# A nanobody against a DUF2283 domain: substitutions across the interface

A tryptophan, the only one in the target, lay on a strand within the site examined here, close to a loop containing two prolines and a cysteine. The target was a DUF2283 domain-containing protein from Nitrospirota, possibly one domain of the full protein, and the binder was a 120-residue nanobody. All structures and binding effects described here were computed, and none was measured.

Target sequence: MEKITITYDRVGNTLDVWFSTPRPCINEEIGGGTIIKKDDNGEIIDFEKLNYLKEENPESILNVHSIPLEIAVM

Starting nanobody: QVKLQQSGGGLVQPGGSLRLSCAASESVFGIDSEGWYRQAPGNQRELVATIDYAGTLIYADSVKGRFTISRDNAKNTVYLQMNNLEPGDTAVYYCNLKVIDDDGYTPSYWGQGTQVTVSS

Here is the predicted structure of the unmutated complex.
């Protein structure tokens, strides 16, 4: 079972959600500050959200201590 | 440790041109994508242009036809050629390098930022 990997780039304020093992991929911007990454078969293996936290100050990067996360099985 | 050194910004009149450079301190293996982002005061950081490992280009709609991203692999440098500049292009420009290493980690590197100011 592939695990979901979530990474947050504090400097860039970007969040990545990987649905399988991270690997170099072909990028496609789909609007709303979202880039999807596809493998050679066209399967989506990641999405990247730009400007994930609503920060007004570039130095806010230094103030990020944690990202809240909830995972629910319904 | 990879460091990104930016250069090439400044003050320019509308219609002018600038070329931004972003040099990596060493050759980098496992590059996923390279790109340019910008942030004006009061706005969120926005994607300007990226080039992925396969050479796929993405440009923001606002810069298409005016800006060109390119890479010189021999110099470990990515460029942003900016033509026909407009006051709305005024921002701090940041370069970015995204890597996927052998252990599956996804480090991301950012340059220090370069001010571009377009005013008459």
């Amino acid at each position: 079972m592939e695990k979901i990997t979530i990474t947050y780039d504090r400097v860039g304020n970007t969040l990545d959600v990987w649905f399988s093992t991270p690997r170099p991929c072909i990028n496609e911007e789909i609007g709303g500050g979202t880039i999807i990454k596809k493998d050679d078969n066209g399967e989506i293996i990641d999405f990247e959200k730009l400007n994930y936290l609503k920060e007004e100050n570039p130095e806010s990067i230094l103030n990020v201590h944690s990202i809240p996360l909830e995972i629910a099985v319904m | 440790q990879v460091k990104l050194q930016q250069s090439g910004g400044g003050l320019v009149q509308p219609g002018g041109s600038l070329r931004l450079s972003c040099a990596a301190s060493e050759s980098v293996f496992g590059i996923d994508s390279e790109g340019w982002y910008r942030q004006a005061p009061g706005n969120q950081r926005e994607l300007v242009a990226t080039i992925d490992y396969a050479g796929t280009l993405i440009y923001a709609d606002s810069v298409k036809g005016r800006f060109t991203i390119s890479r010189d692999n021999a110099k470990n440098t990515v460029y942003l050629q900016m033509n026909n500049l407009e006051p709305g292009d005024t921002a701090v420009y940041y370069c970015n390098l995204k890597v996927i290493d052998d252990d599956g980690y996804t480090p991301s590197y950012w340059g220090q930022g370069t001010q571009v100011t377009v005013s008459s």

Numbering runs sequentially along each chain and follows no antibody scheme. Target residues are identified as such, and all others belong to the binder.

In the starting model, CDR1 and CDR2 met the target stretch from Pro24 to Glu29, while CDR3 reached target Trp18, the adjacent loop and target Asp9. The framework also took part, with Tyr37 and Leu47 against target Leu50, Gln44 and Arg45 at target Asn51, and Trp110 beside target Asp9, Val11 and Gly12. Each step altered the best design so far, termed the template, and was compared with it.

## CDR2 and CDR3 around the target's proline-containing loop

The binder bearing T56Y, in CDR2, was predicted to perform like the template, which was kept. Tyrosine lay against target Ile26 as threonine had, and Asp32 and Asp52 gained contacts with target Pro24 and Asn27, respectively. The ring was accommodated but apparently added little.

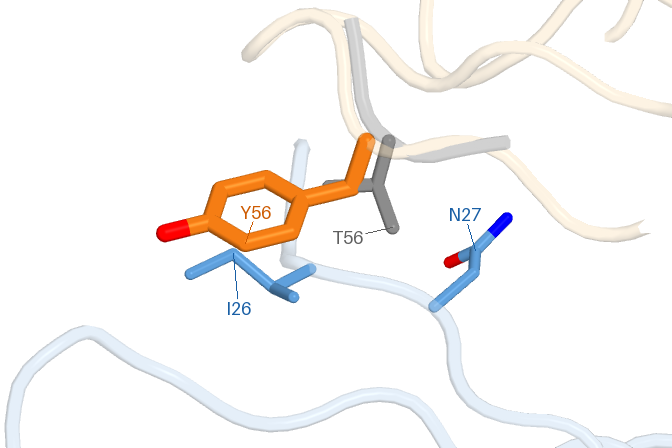
T56Y beside target Ile26 and Asn27, with the old side chain in gray, the new one in orange and target residues in blue. Dashes in these pictures mark polar contacts in a single prediction; only those that persist from model to model count as bonds in the text.

When Y53K in CDR2 was combined with S108I in CDR3, predicted binding got worse, and both were dropped. Tyr53 had rested against target Pro24 and Cys25, and Ser108 had formed a hydrogen bond with target Asp9. The variant could not be placed reliably on the target. Lysine lacks a flat ring and isoleucine lacks a hydroxyl, so either could have been responsible.

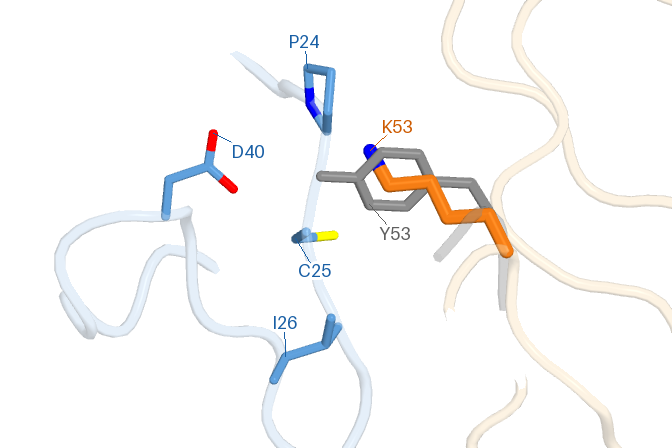
Y53K with target Pro24, Cys25, Ile26 and Asp40.

With Y105G in CDR3, predicted affinity was roughly retained, and the template stood. Neither residue made a consistent target contact, which probably explains why a whole aromatic side chain could be spared.

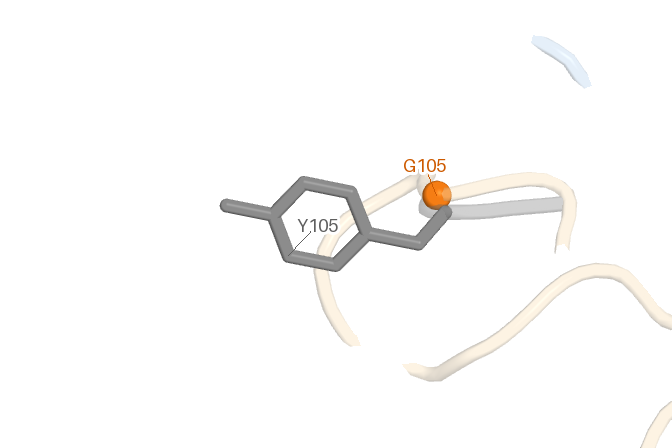
Y105G, with no target residue near enough to be drawn.

A comparison of Y53H plus I100K with the template gave the template the predicted advantage. Ile100, in CDR3, had touched target Trp18, Pro22, Arg23 and Pro24, and the variant yielded no dependable binding geometry. Lysine would bring a positive charge to a largely nonpolar patch beside an arginine, while histidine would offer target Pro24 a smaller, more polar ring than tyrosine. Their effects were not separated, and neither was kept.

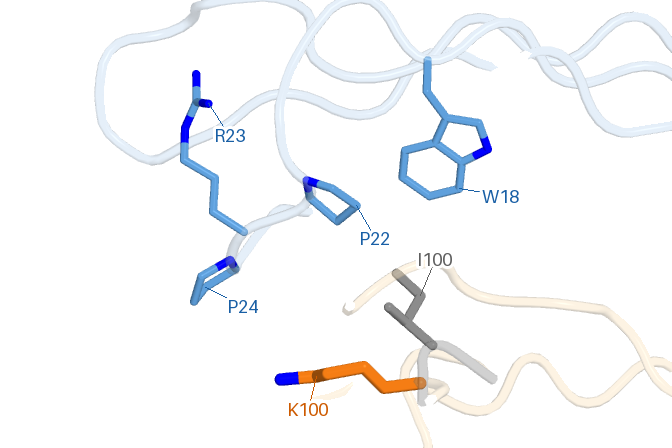
I100K with target Trp18, Pro22, Arg23 and Pro24.

D52S in CDR2 and K98T in CDR3 were evaluated together, and the prediction was strongly unfavorable. Asp52 had formed a hydrogen bond with the backbone of target Asn27, whereas Lys98 had only grazed target Thr14, Lys37 and Glu48. The variant's position on the target was uncertain. Serine may have failed to replace the carboxylate at the backbone, but a cost from removing the lysine could not be excluded. The pair was discarded.

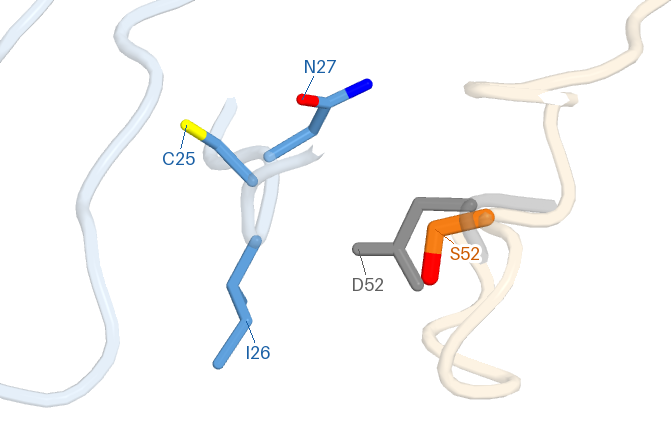
D52S with target Cys25, Ile26 and Asn27, the variant superimposed on the earlier design's pose.

## CDR1 and positions at the edge of the interface

D32Q in CDR1, paired with T56S, was predicted to be an improvement, and the variant became the template. Asp32 had made a hydrogen bond to the backbone of target Cys25 and a salt bridge to target Lys37. Gln32 gave up the salt bridge, kept the backbone bond and settled against the cysteine, which its longer, neutral side chain may have allowed. Ser56 only brushed target Ile26 and Asn27.

Elsewhere, Gln44 gained a hydrogen bond to the backbone of target Leu53, while Tyr37 lost contact with target Leu50 and Ile100 with target Pro24. The gain could not be assigned to either substitution alone.

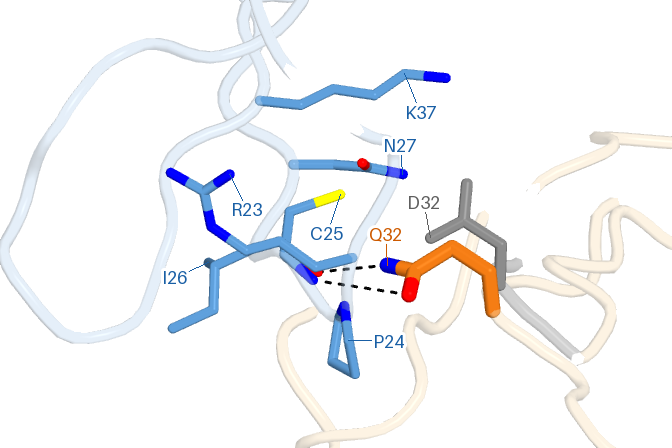
D32Q with target Arg23, Pro24, Cys25, Ile26, Asn27 and Lys37.

The binder bearing D102P, in CDR3, underperformed the new template in the prediction and was set aside. Neither residue engaged the target consistently, so contacts did not explain the loss. Proline may have restricted the conformation of the loop.

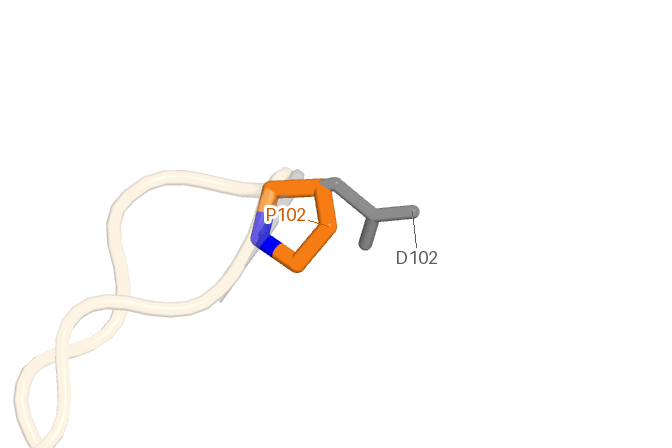
D102P, with no target residue close enough to appear.

With S33T in CDR1, predicted binding got better, and this variant became the template. Ser33 had scarcely reached target Asn27, but Thr33 formed a hydrogen bond with it. Threonine keeps the hydroxyl and adds a methyl group, which may have held the side chain in a suitable orientation. The gain came despite the loss of a hydrogen bond that Tyr53 had made to target Asp40 in the preceding model.

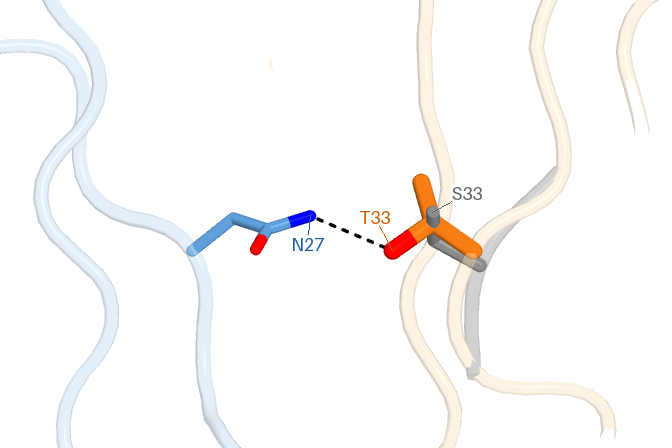
S33T beside target Asn27.

## CDR2 along the target strand and CDR3 near the tryptophan

For D52E with Y53L, predicted affinity was greatly diminished, and the template was kept. No reliable complex emerged to show whether the bond to the target Asn27 backbone or the contacts with target Pro24 and Cys25 survived. Glutamate preserves the charge but carries it one carbon farther out, and leucine is hydrophobic but not flat. Either difference could have spoiled the fit.

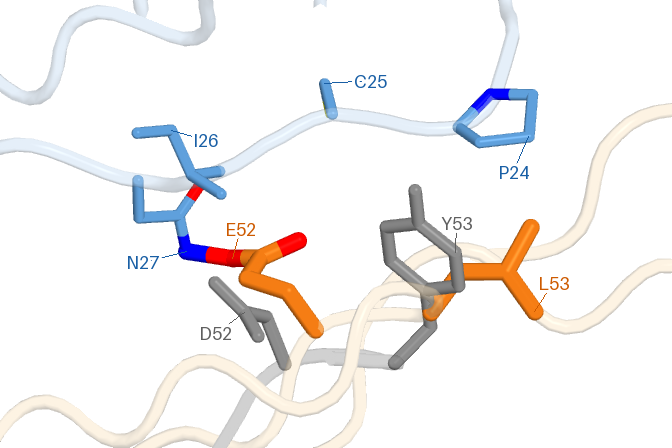
D52E and Y53L with target Pro24, Cys25, Ile26 and Asn27.

Y105G, tested again on the template containing Gln32, Thr33 and Ser56, produced a predicted tie and was not adopted. Position 105 still had no lasting contact with the target. The bond from Tyr53 to target Asp40 returned without evident benefit.

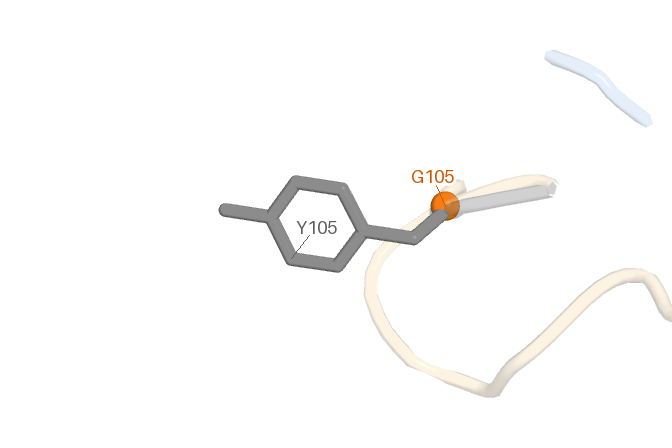
Y105G on the updated template, with no target residue within drawing range.

I58P in CDR2 was evaluated, and its predicted effect was strongly unfavorable. Ile58 had lain across target Asn27, Glu29 and Ile35, whereas proline kept only a glancing contact with the asparagine. Leu47 also lost contact with target Leu50, and Trp110 no longer pressed against target Asp9. New contacts from Gln32, Tyr37 and Asp52, to target Pro24, Leu50 and Ile26 respectively, did not compensate. Proline probably lacked the reach to cover the strand surface and may also have distorted the binder's backbone, and it was not kept.

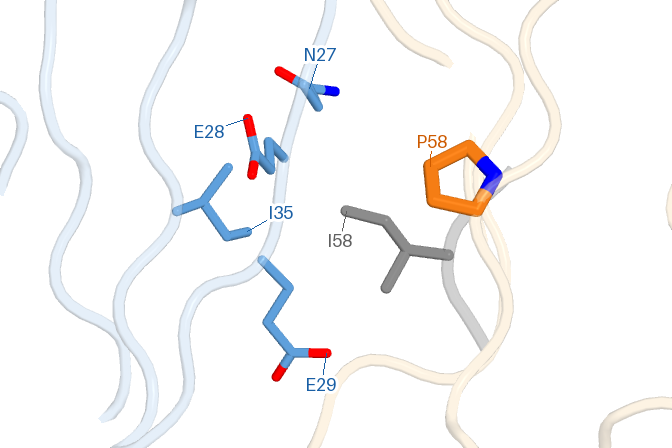
I58P with target Asn27, Glu28, Glu29 and Ile35.

I100V combined with D102P was predicted to be a large setback and was discarded. Valine retained the isoleucine's contacts with target Pro22 and Arg23 and also touched target Trp18, while Pro102 again stayed out of steady contact. Ala54 in CDR2 lost its contact with target Ile26. These changes explained little of so large a loss. D102P had already been unfavorable on an earlier template, so the valine's share remained uncertain.

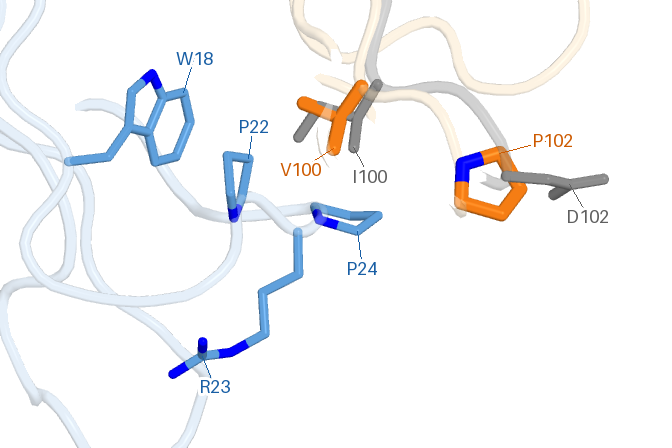
I100V and D102P with target Trp18, Pro22, Arg23 and Pro24.

## CDR2 and the contacts on either side

The binder bearing Y59L, in CDR2, was predicted to perform about as well as the template, which stayed in place. Both side chains only skimmed target Glu29, suggesting that the ring mattered little at this peripheral position. The bond between Tyr53 and target Asp40 reappeared, again without a clear gain.

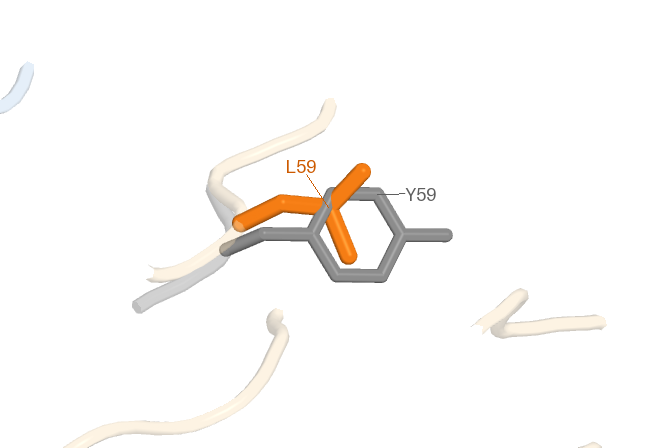
Y59L, with no target residue near enough to be shown.

With D52N alone, predicted binding got far worse, and Asp52 was retained. The template's hydrogen bond to the backbone of target Asn27 gave way to a complex that could not be modelled with confidence. Asparagine is nearly the same size as aspartate, but it is neutral and replaces an accepting oxygen with a donating amide group. Together with the serine and glutamate variants, each of which carried a second substitution, this suggested a need for both the carboxylate and its short reach.

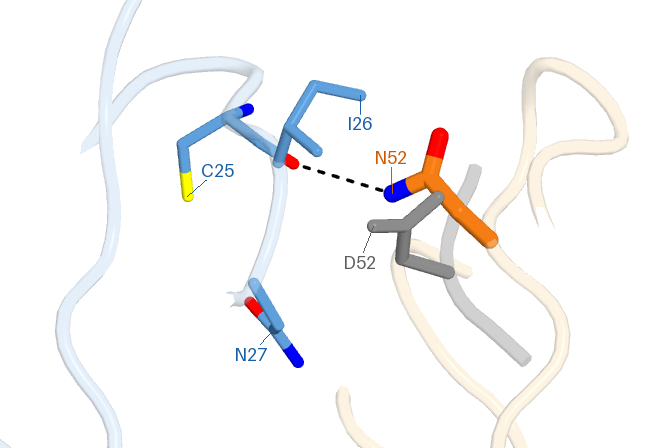
D52N with target Cys25, Ile26 and Asn27.

Under S56Q, predicted affinity fell far below that of the template, and the substitution was dropped. Ser56 had lightly touched target Ile26. Glutamine made no persistent contact, and the binder shifted on the target. Bulk alone was an unlikely cause, since tyrosine had been tolerated here in the starting design, and the contacts did not reveal why the pose moved.

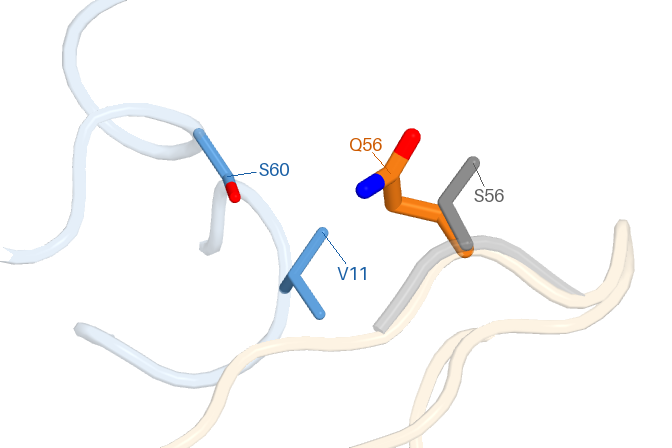
S56Q with target Val11 and Ser60, the old binder superimposed on the new pose.

Between Y53D and the template, the predicted advantage went to the template by a wide margin. Aspartate held no stable target contact where tyrosine had covered target Pro24 and Cys25. Aromatic rings pack well against proline, and a short, charged side chain offers little comparable surface. The poorer predictions for the paired variants containing lysine, histidine or leucine were also consistent with a preference for a large ring, and Tyr53 was kept.

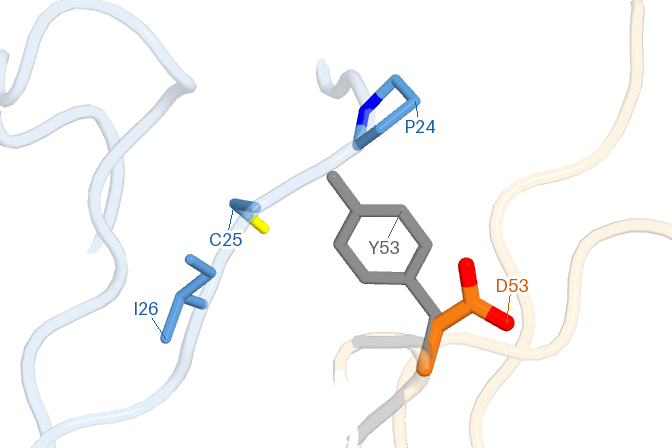
Y53D with target Pro24, Cys25 and Ile26.

Q32M and S108Y were evaluated as a pair, and the prediction was strongly unfavorable. Methionine, which lacks glutamine's amide, lost the hydrogen bond to the backbone of target Cys25 and only grazed that residue and target Pro24. Tyr108 lay against target Asp9 instead of hydrogen bonding to it, and formed a bond to target Asp16. Trp110 lost its packing against target Asp9, perhaps crowded by the new ring. Either altered region could have caused the loss, and neither substitution was carried forward.

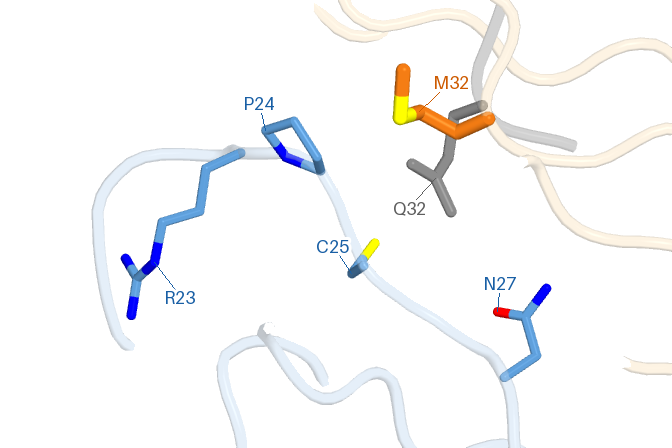
Q32M with target Arg23, Pro24, Cys25 and Asn27.

## The interface as a whole

The best design carried D32Q, S33T and T56S. It was predicted to bind far better than the starting nanobody, although its modelled interface was only moderately confident.

Final nanobody: QVKLQQSGGGLVQPGGSLRLSCAASESVFGIQTEGWYRQAPGNQRELVATIDYAGSLIYADSVKGRFTISRDNAKNTVYLQMNNLEPGDTAVYYCNLKVIDDDGYTPSYWGQGTQVTVSS

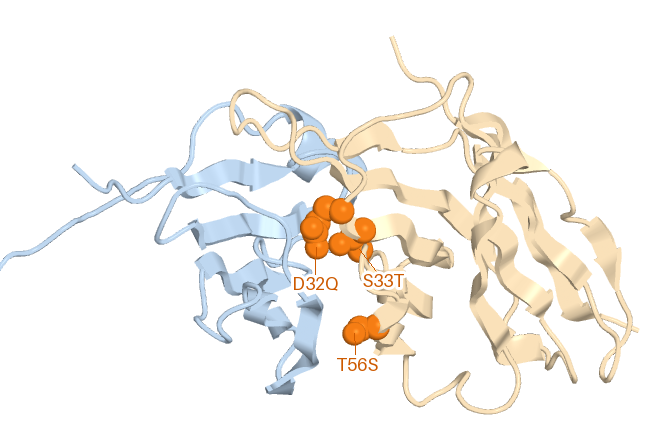
The final complex, with the target in pale blue, the binder in pale orange and the side chains that differ from the start as orange spheres.

The predictions favored a binder that complements the target stretch from Pro24 to Asn27 with precisely placed polar groups and an aromatic ring. Aspartate at position 52 bonded to the backbone of target Asn27, threonine at 33 bonded to the same residue, and tyrosine at 53 covered target Pro24 and Cys25. Glutamine at 32 bonded to the backbone of target Cys25, though its benefit was seen only together with Ser56. Isoleucine at 58 provided a branched, nonpolar surface that reached target Ile35.

In CDR3, the favored design kept nonpolar Ile100 against target Pro22 and Arg23 and a small hydroxyl side chain at 108 for target Asp9, although neither position was varied alone. The contacts from Thr106 to target Trp18 and Pro22, and the framework contacts of Gln44, Arg45, Leu47 and Trp110, were part of the model but went untested.

The predictions argued against even conservative replacement of Asp52, against giving up the tyrosine at 53, against proline at 58 or 102, and against glutamine at 56. Positions 59 and 105 lay largely clear of the target and tolerated leucine and glycine, respectively, with no predicted gain.